# Mutational analysis of a minibinder against CutA

This site poses a problem of mixed chemistry: tyrosine, leucine and methionine side chains lie among acidic and polar groups, so a binder must cover nonpolar surface while satisfying hydrogen bonds. The target is the divalent-cation tolerance protein CutA from Candidatus Nitrosacidococcus. All structures and binding outcomes here are computed, not measured.

Target sequence: MVINNKSYQLVLSTYPDSETAKKTAISLVNAQYAACVNVIPKLISIYKWQEKIKYEEECLLLVKSRSDYYSLVEEMIRTQHPYDLPEIIAVPIEVGLNGYLAWIDKALSQ

Starting binder, 82 residues: DQIFQNARIAARALQREVRAHARSEALAEGEKLFRGYDENPPKTIAELQRFFSELLAVLQGDPRLHKYAVLAEHPLRMLAKQ

The binder presents helices 1 and 4 to the target. Every mutation is in the binder, and each mutant is compared with the parent sequence, the best design up to that point.

## 1. A13Q and K81N

Binder A13 (helix 1) rests against target S71, L72 and E75, while binder K81 (helix 4) hydrogen-bonds to target Q32 and the Q110 backbone. The pair is predicted to be unfavorable for binding. No reliable pose emerges; glutamine may crowd a tight spot, or asparagine may lack lysine's reach.

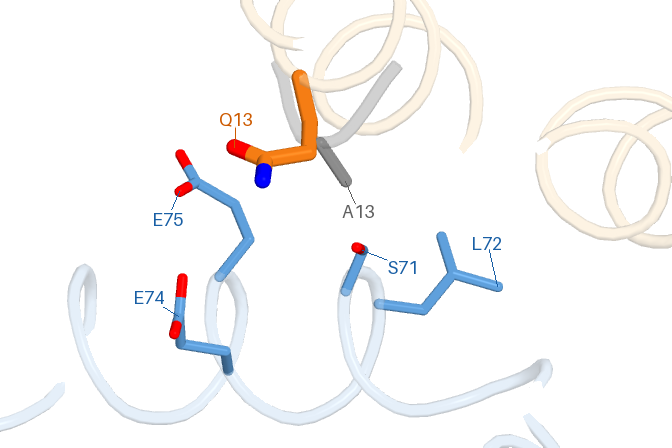
A13Q beside target S71, L72, E74 and E75, with the old side chain gray, the new one orange and target residues blue. In every panel, a dashed line is a polar contact in that particular model; the discussion ignores those that don't recur across predictions.

## 2. A10M and L71H

Binder A10 (helix 1) grazes target Y33 and L72, and binder L71 (helix 4) packs against target S71 and L72. Our model suggests that these mutations hinder recognition. The binding mode is uncertain, but added bulk or polarity near target L72 could be responsible.

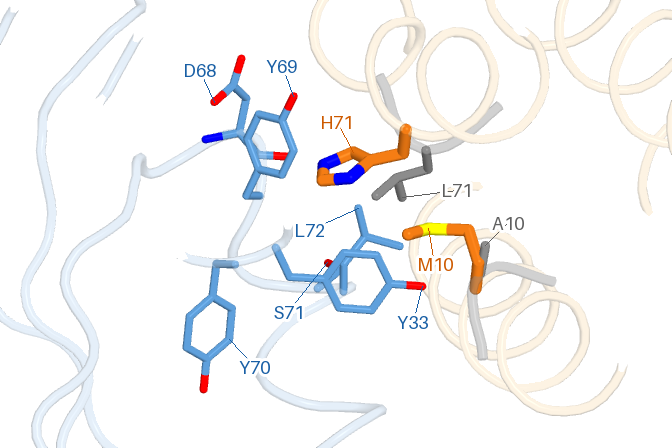
L71H and A10M, overlaid on the parent pose, near target Y33, S71 and L72.

## 3. R16Q, E17Y and H74N

On helix 1, R16 forms a salt bridge with target E75, and E17 hydrogen-bonds to target S71. On helix 4, H74 bonds to the target's A31 backbone and contacts its Q32, Y33 and Y69. With these mutations, the predicted verdict is impairment. The complex is not confidently placed, and any of the changes could contribute.

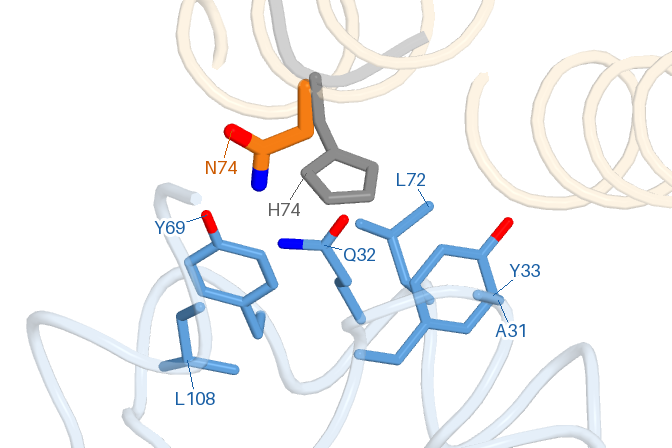
H74N, overlaid on the parent pose, near target A31, Q32, Y33 and Y69.

## 4. A26S and K67V

Neither A26 (helix 2) nor K67 (helix 4) of the binder holds a steady target contact. The computed effect is strongly favorable, and this mutant becomes the parent sequence. Binder V67 now packs against target I3, while S26 stays out of contact. Either the nonpolar contact or an indirect effect of serine could underlie the gain.

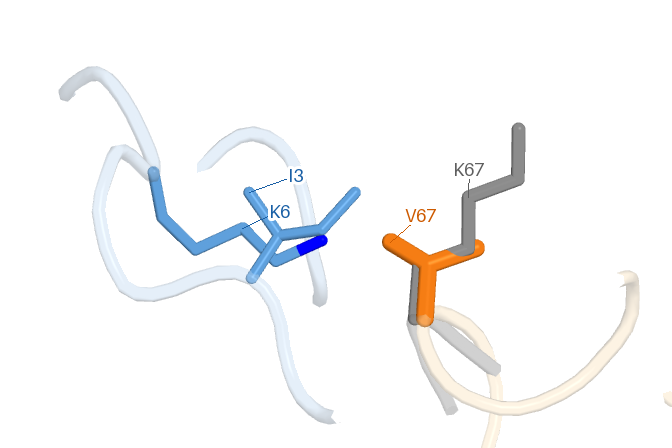
K67V beside target I3 and K6.

## 5. A10T, R16E and R77Y

Binder A10 skims target Y33 and L72, and binder R16 now pairs with target E74. Binder R77 (helix 4) hydrogen-bonds to target Y69 and the backbone of L108 and S109. Computationally, the mutant binds far less favorably than the parent sequence. Without a trustworthy pose, crowding, charge repulsion and lost hydrogen bonds all remain possible.

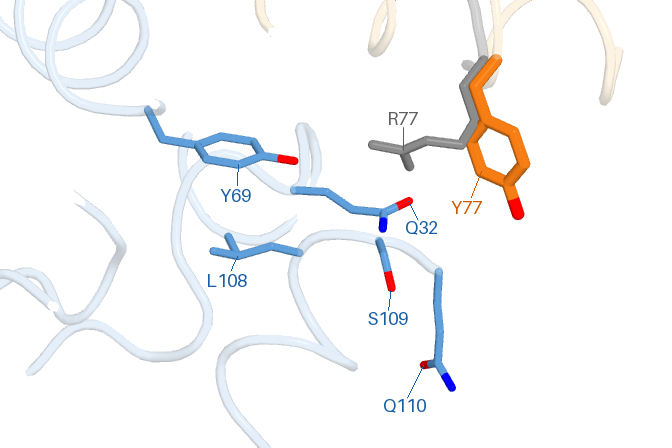
R77Y, overlaid on the parent pose, near target Y69, L108 and S109.

## 6. R19E and L55I

Binder R19 (helix 1) and L55 (helix 3) lack stable target contacts. Their mutation is predicted to be unfavorable. The new residues also make none, but binder I9 loses target T79 and binder A13 gains target E75. A small shift of helix 1 is possible, though the cause is unclear.

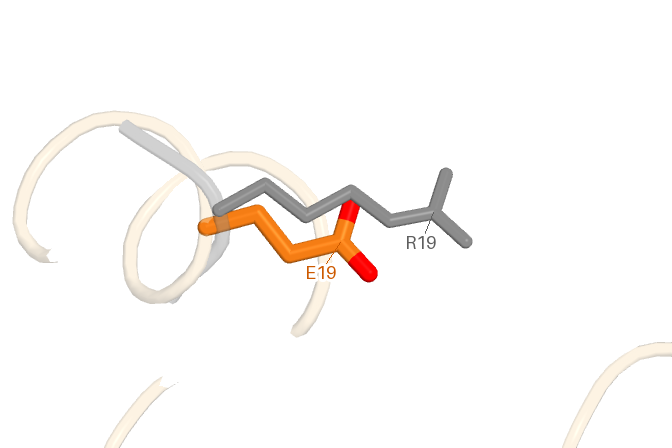
R19E, with no target residue close enough to draw.

## 7. A10I and R16K

Binder A10 lightly touches target Y33 and L72, and binder R16 pairs with target E74. The model suggests that these mutations severely hinder recognition. No dependable pose results. Lysine preserves the charge, making isoleucine's bulk the likelier cause, although neither is tested alone.

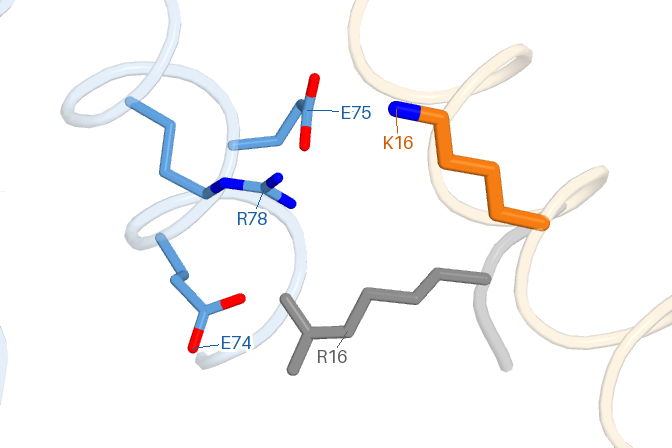
R16K, overlaid on the parent pose, near target E74, E75 and R78.

## 8. R12Y and R77W

Binder R12 (helix 1) lies against target E75, and binder R77 bonds to target Y69, L108 and S109. Introducing both aromatics is expected to impair binding. Binder Y12 retains the E75 contact, while W77 packs against target Q32, S109 and Q110 without the former hydrogen bonds. Packing seems a poor substitute for those bonds, though tyrosine may share the cost.

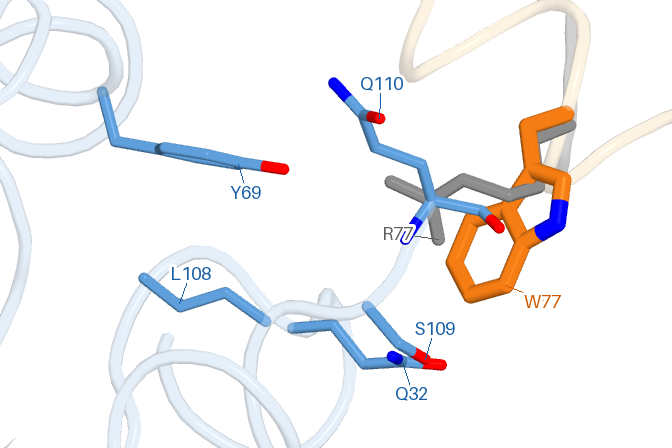
R77W near target Q32, Y69, S109 and Q110.

## 9. N6Y and V67Y

Binder N6 (helix 1) makes a backbone hydrogen bond with target Y33, and binder V67 touches target I3. The predicted effect is strongly unfavorable. The pose is unreliable; either ring might be hard to accommodate.

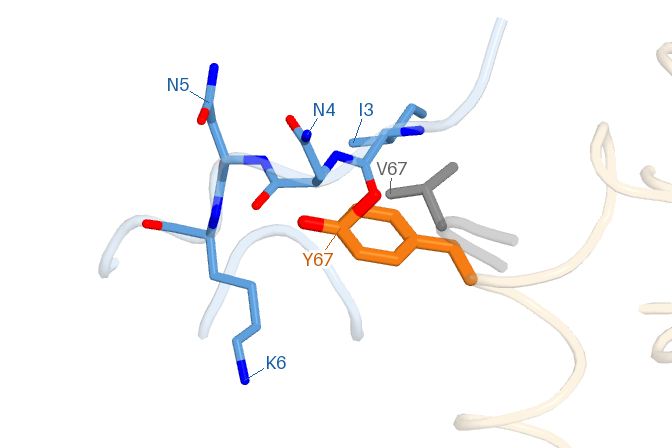
V67Y near target I3, N4, N5 and K6.

## 10. R16Y and H66L

Binder R16 pairs with target E74 but sits near the like-charged target R78; binder H66 (helix 4) has no steady partner. In the calculation, the mutant binds comparably to the parent sequence, which is retained. Neither new residue engages the target, and binder H74 loses contact with target L72. The salt bridge appears dispensable, perhaps because nearby repulsion offsets it.

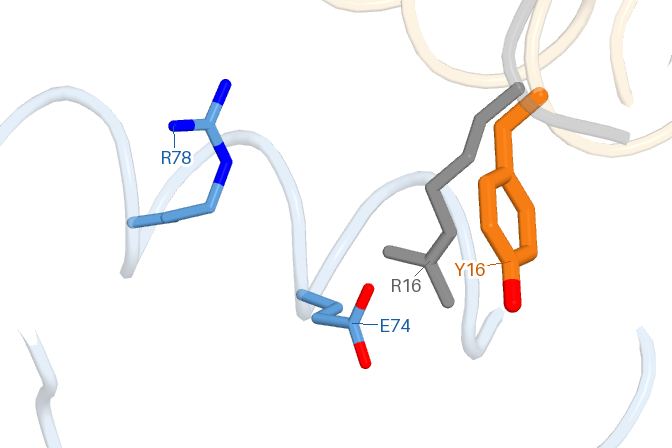
R16Y near target E74 and R78.

## 11. A10M and M78L

Binder A10 is at the margin of target Y33 and L72, and binder M78 (helix 4) leans on target Q32. The combination is predicted to be very unfavorable. No convincing pose forms. Methionine at position 10 again accompanies a loss, although branched leucine may also fit poorly against Q32.

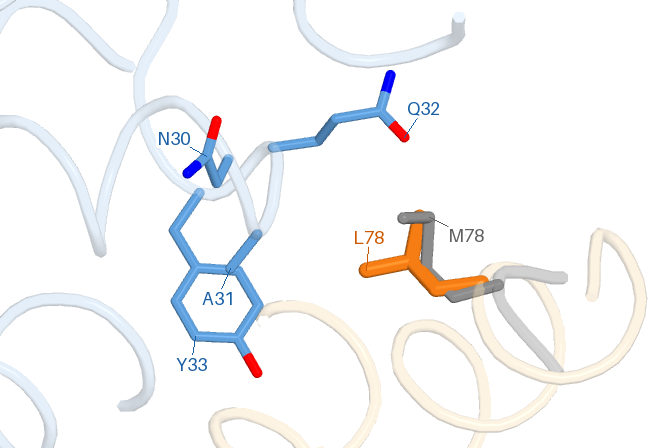
M78L near target N30, A31, Q32 and Y33.

## 12. A10I and L71M

Binder A10 brushes target Y33 and L72, while binder L71 covers target S71 and L72. Our model suggests that these mutations greatly hinder recognition. Binder M71 keeps both contacts, I10 packs against target L72, and A13 gains target E75. However, binder N6 loses its bond to target Y33, and binder I9 loses target Y33 and M76. Isoleucine may wedge this end of helix 1 away from the target.

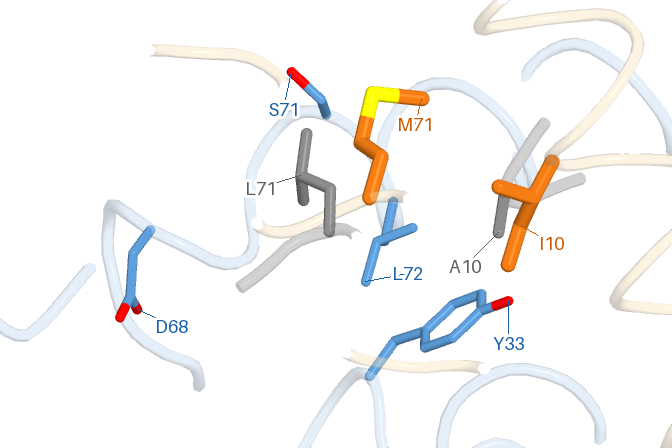
L71M and A10I beside target Y33, D68, S71 and L72.

## 13. R8H, E17K and R77Y

Binder R8 (helix 1) has no lasting contact, E17 bonds to target S71, and R77 bonds to target Y69, L108 and S109. With all three replaced, the computed verdict is severe impairment. The pose cannot be trusted, but disrupted hydrogen bonding at position 17 or 77 is plausible.

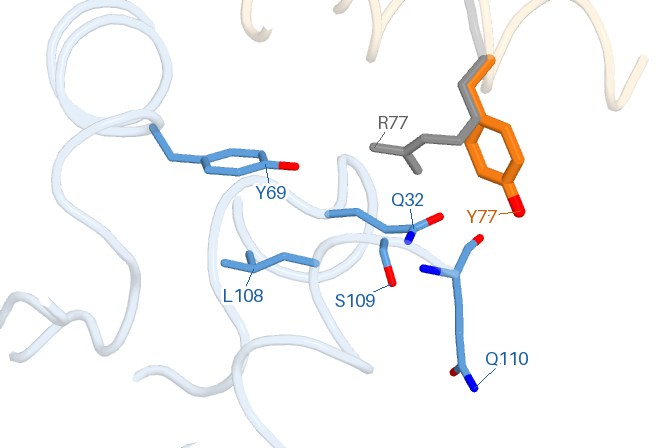
R77Y, overlaid on the parent pose, near target Q32, Y69, L108 and S109.

## 14. E31M and V67K

Binder E31 (helix 2) has no steady target contact, and binder V67 packs against target I3. The predicted effect is favorable, and this mutant becomes the parent sequence. Neither new residue holds a contact, while binder A13 gains target E75. Since position 67 is lysine again, the I3 contact appears unnecessary. S26 and M31 may act through the binder's own fold.

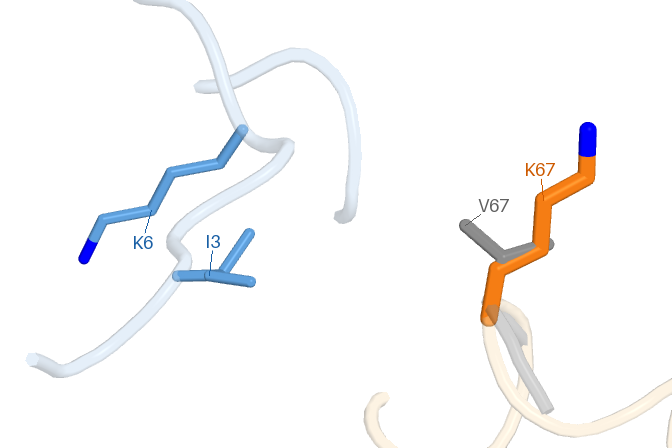
V67K near target I3 and K6.

## 15. L71I and R77E

Binder L71 contacts target S71 and L72, and binder R77 bonds to target Y69 and the L108 backbone. Computationally, the mutant binds less favorably than the parent sequence. Binder I71 keeps only L72, and E77 disengages. Binder H74 and K81 also lose their bonds to target Y69 and Q32, respectively. Glutamate cannot donate to a backbone carbonyl, which may help loosen helix 4.

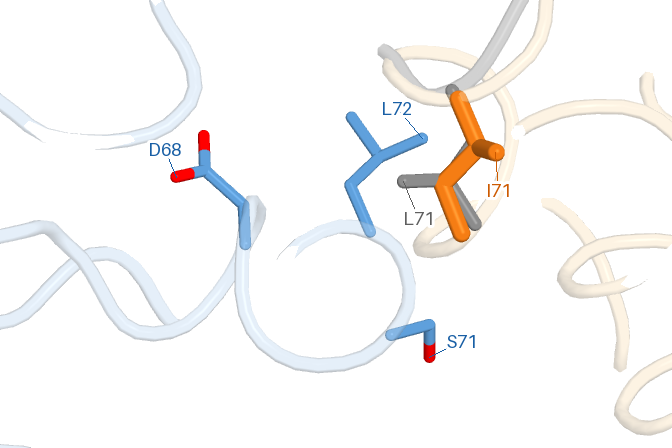
L71I beside target D68, S71 and L72.

## 16. R12H, H74V and K81E

Binder R12 now forms a salt bridge with target E75. Binder H74 bonds to target A31 and Y69, and binder K81 to target Q32 and Q110. Their replacement is predicted to be highly unfavorable. No secure pose is found, plausibly because several polar interactions are disrupted together.

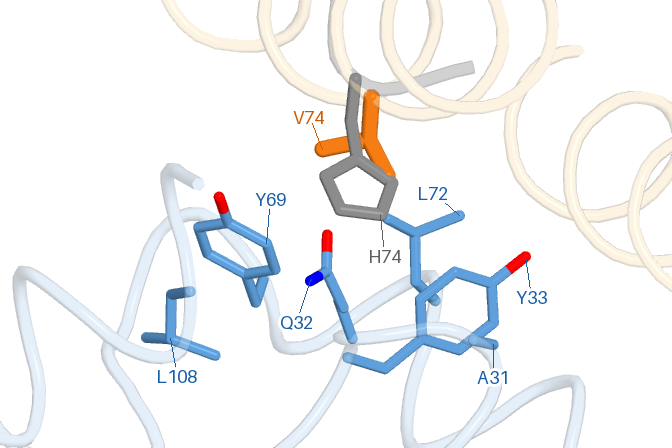
H74V near target A31, Q32, Y33 and Y69.

## 17. R19E, S24P and K32R

Binder R19 (helix 1), S24 and K32 (both helix 2) make no steady target contacts. The model suggests that these mutations enhance recognition, and all are carried forward. The new residues remain out of contact, and binder A13 loses target E75, so contacts do not explain the gain. Proline might stabilize the start of helix 2. R19E also appears in mutant 6, which fares worse, so its own effect is unresolved.

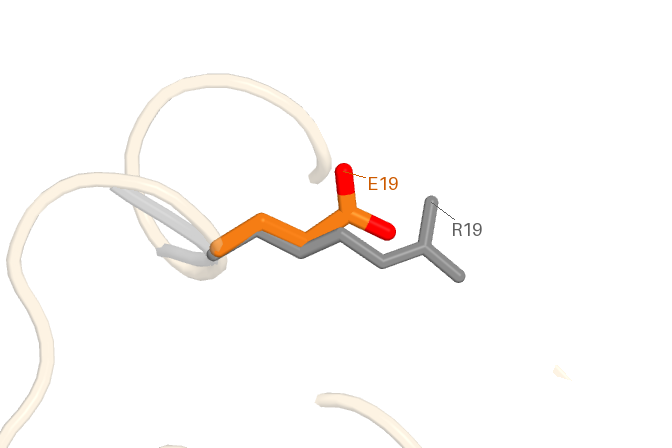
R19E, with no target residue near enough to show.

## The best design

Mutant 17 is the best overall, with a confidently modelled interface and far better predicted binding than the starting design. It carries R19E, S24P, A26S, E31M and K32R, none of which steadily touches the target.

Final sequence: DQIFQNARIAARALQREVEAHARPESLAEGMRLFRGYDENPPKTIAELQRFFSELLAVLQGDPRLHKYAVLAEHPLRMLAKQ

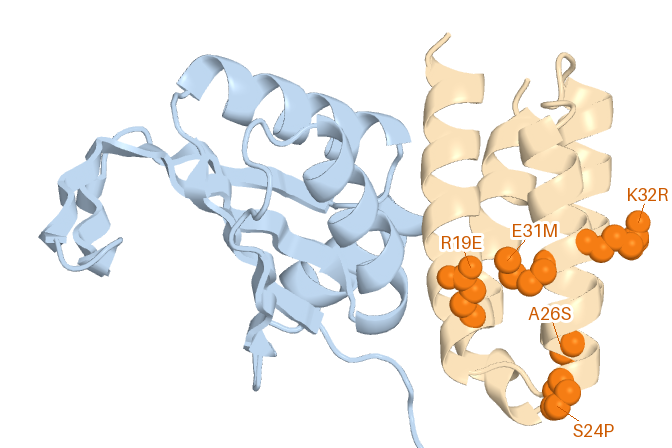
The final complex, with the target pale blue, the binder pale orange and side chains that differ from the start as orange spheres.

## What the target wants

Because mutations always come in groups, these preferences are inferences. On binder helix 1, the predictions favor keeping N6 at target Y33, nonpolar I9 against target Y33, E75, M76 and T79, and small alanines at positions 10 and 13. They also favor retaining R12 along target E75 and a hydrogen-bond acceptor, E17, at target S71. The R16 salt bridge appears optional.

On binder helix 4, they favor nonpolar V70 against target D68 and Y69, leucine at position 71 against target S71 and L72, and flexible M78 at target Q32. Hydrogen-bond donors complete the interface: H74 for target A31 and Y69, R77 for target Y69, and K81 for target Q32 and Q110.

The predictions argue against enlarging positions 10 and 13, placing aromatic or acidic residues at 77, and shortening 74 or 81. They favor preserving this binding face and varying the residues away from it, particularly on helix 2.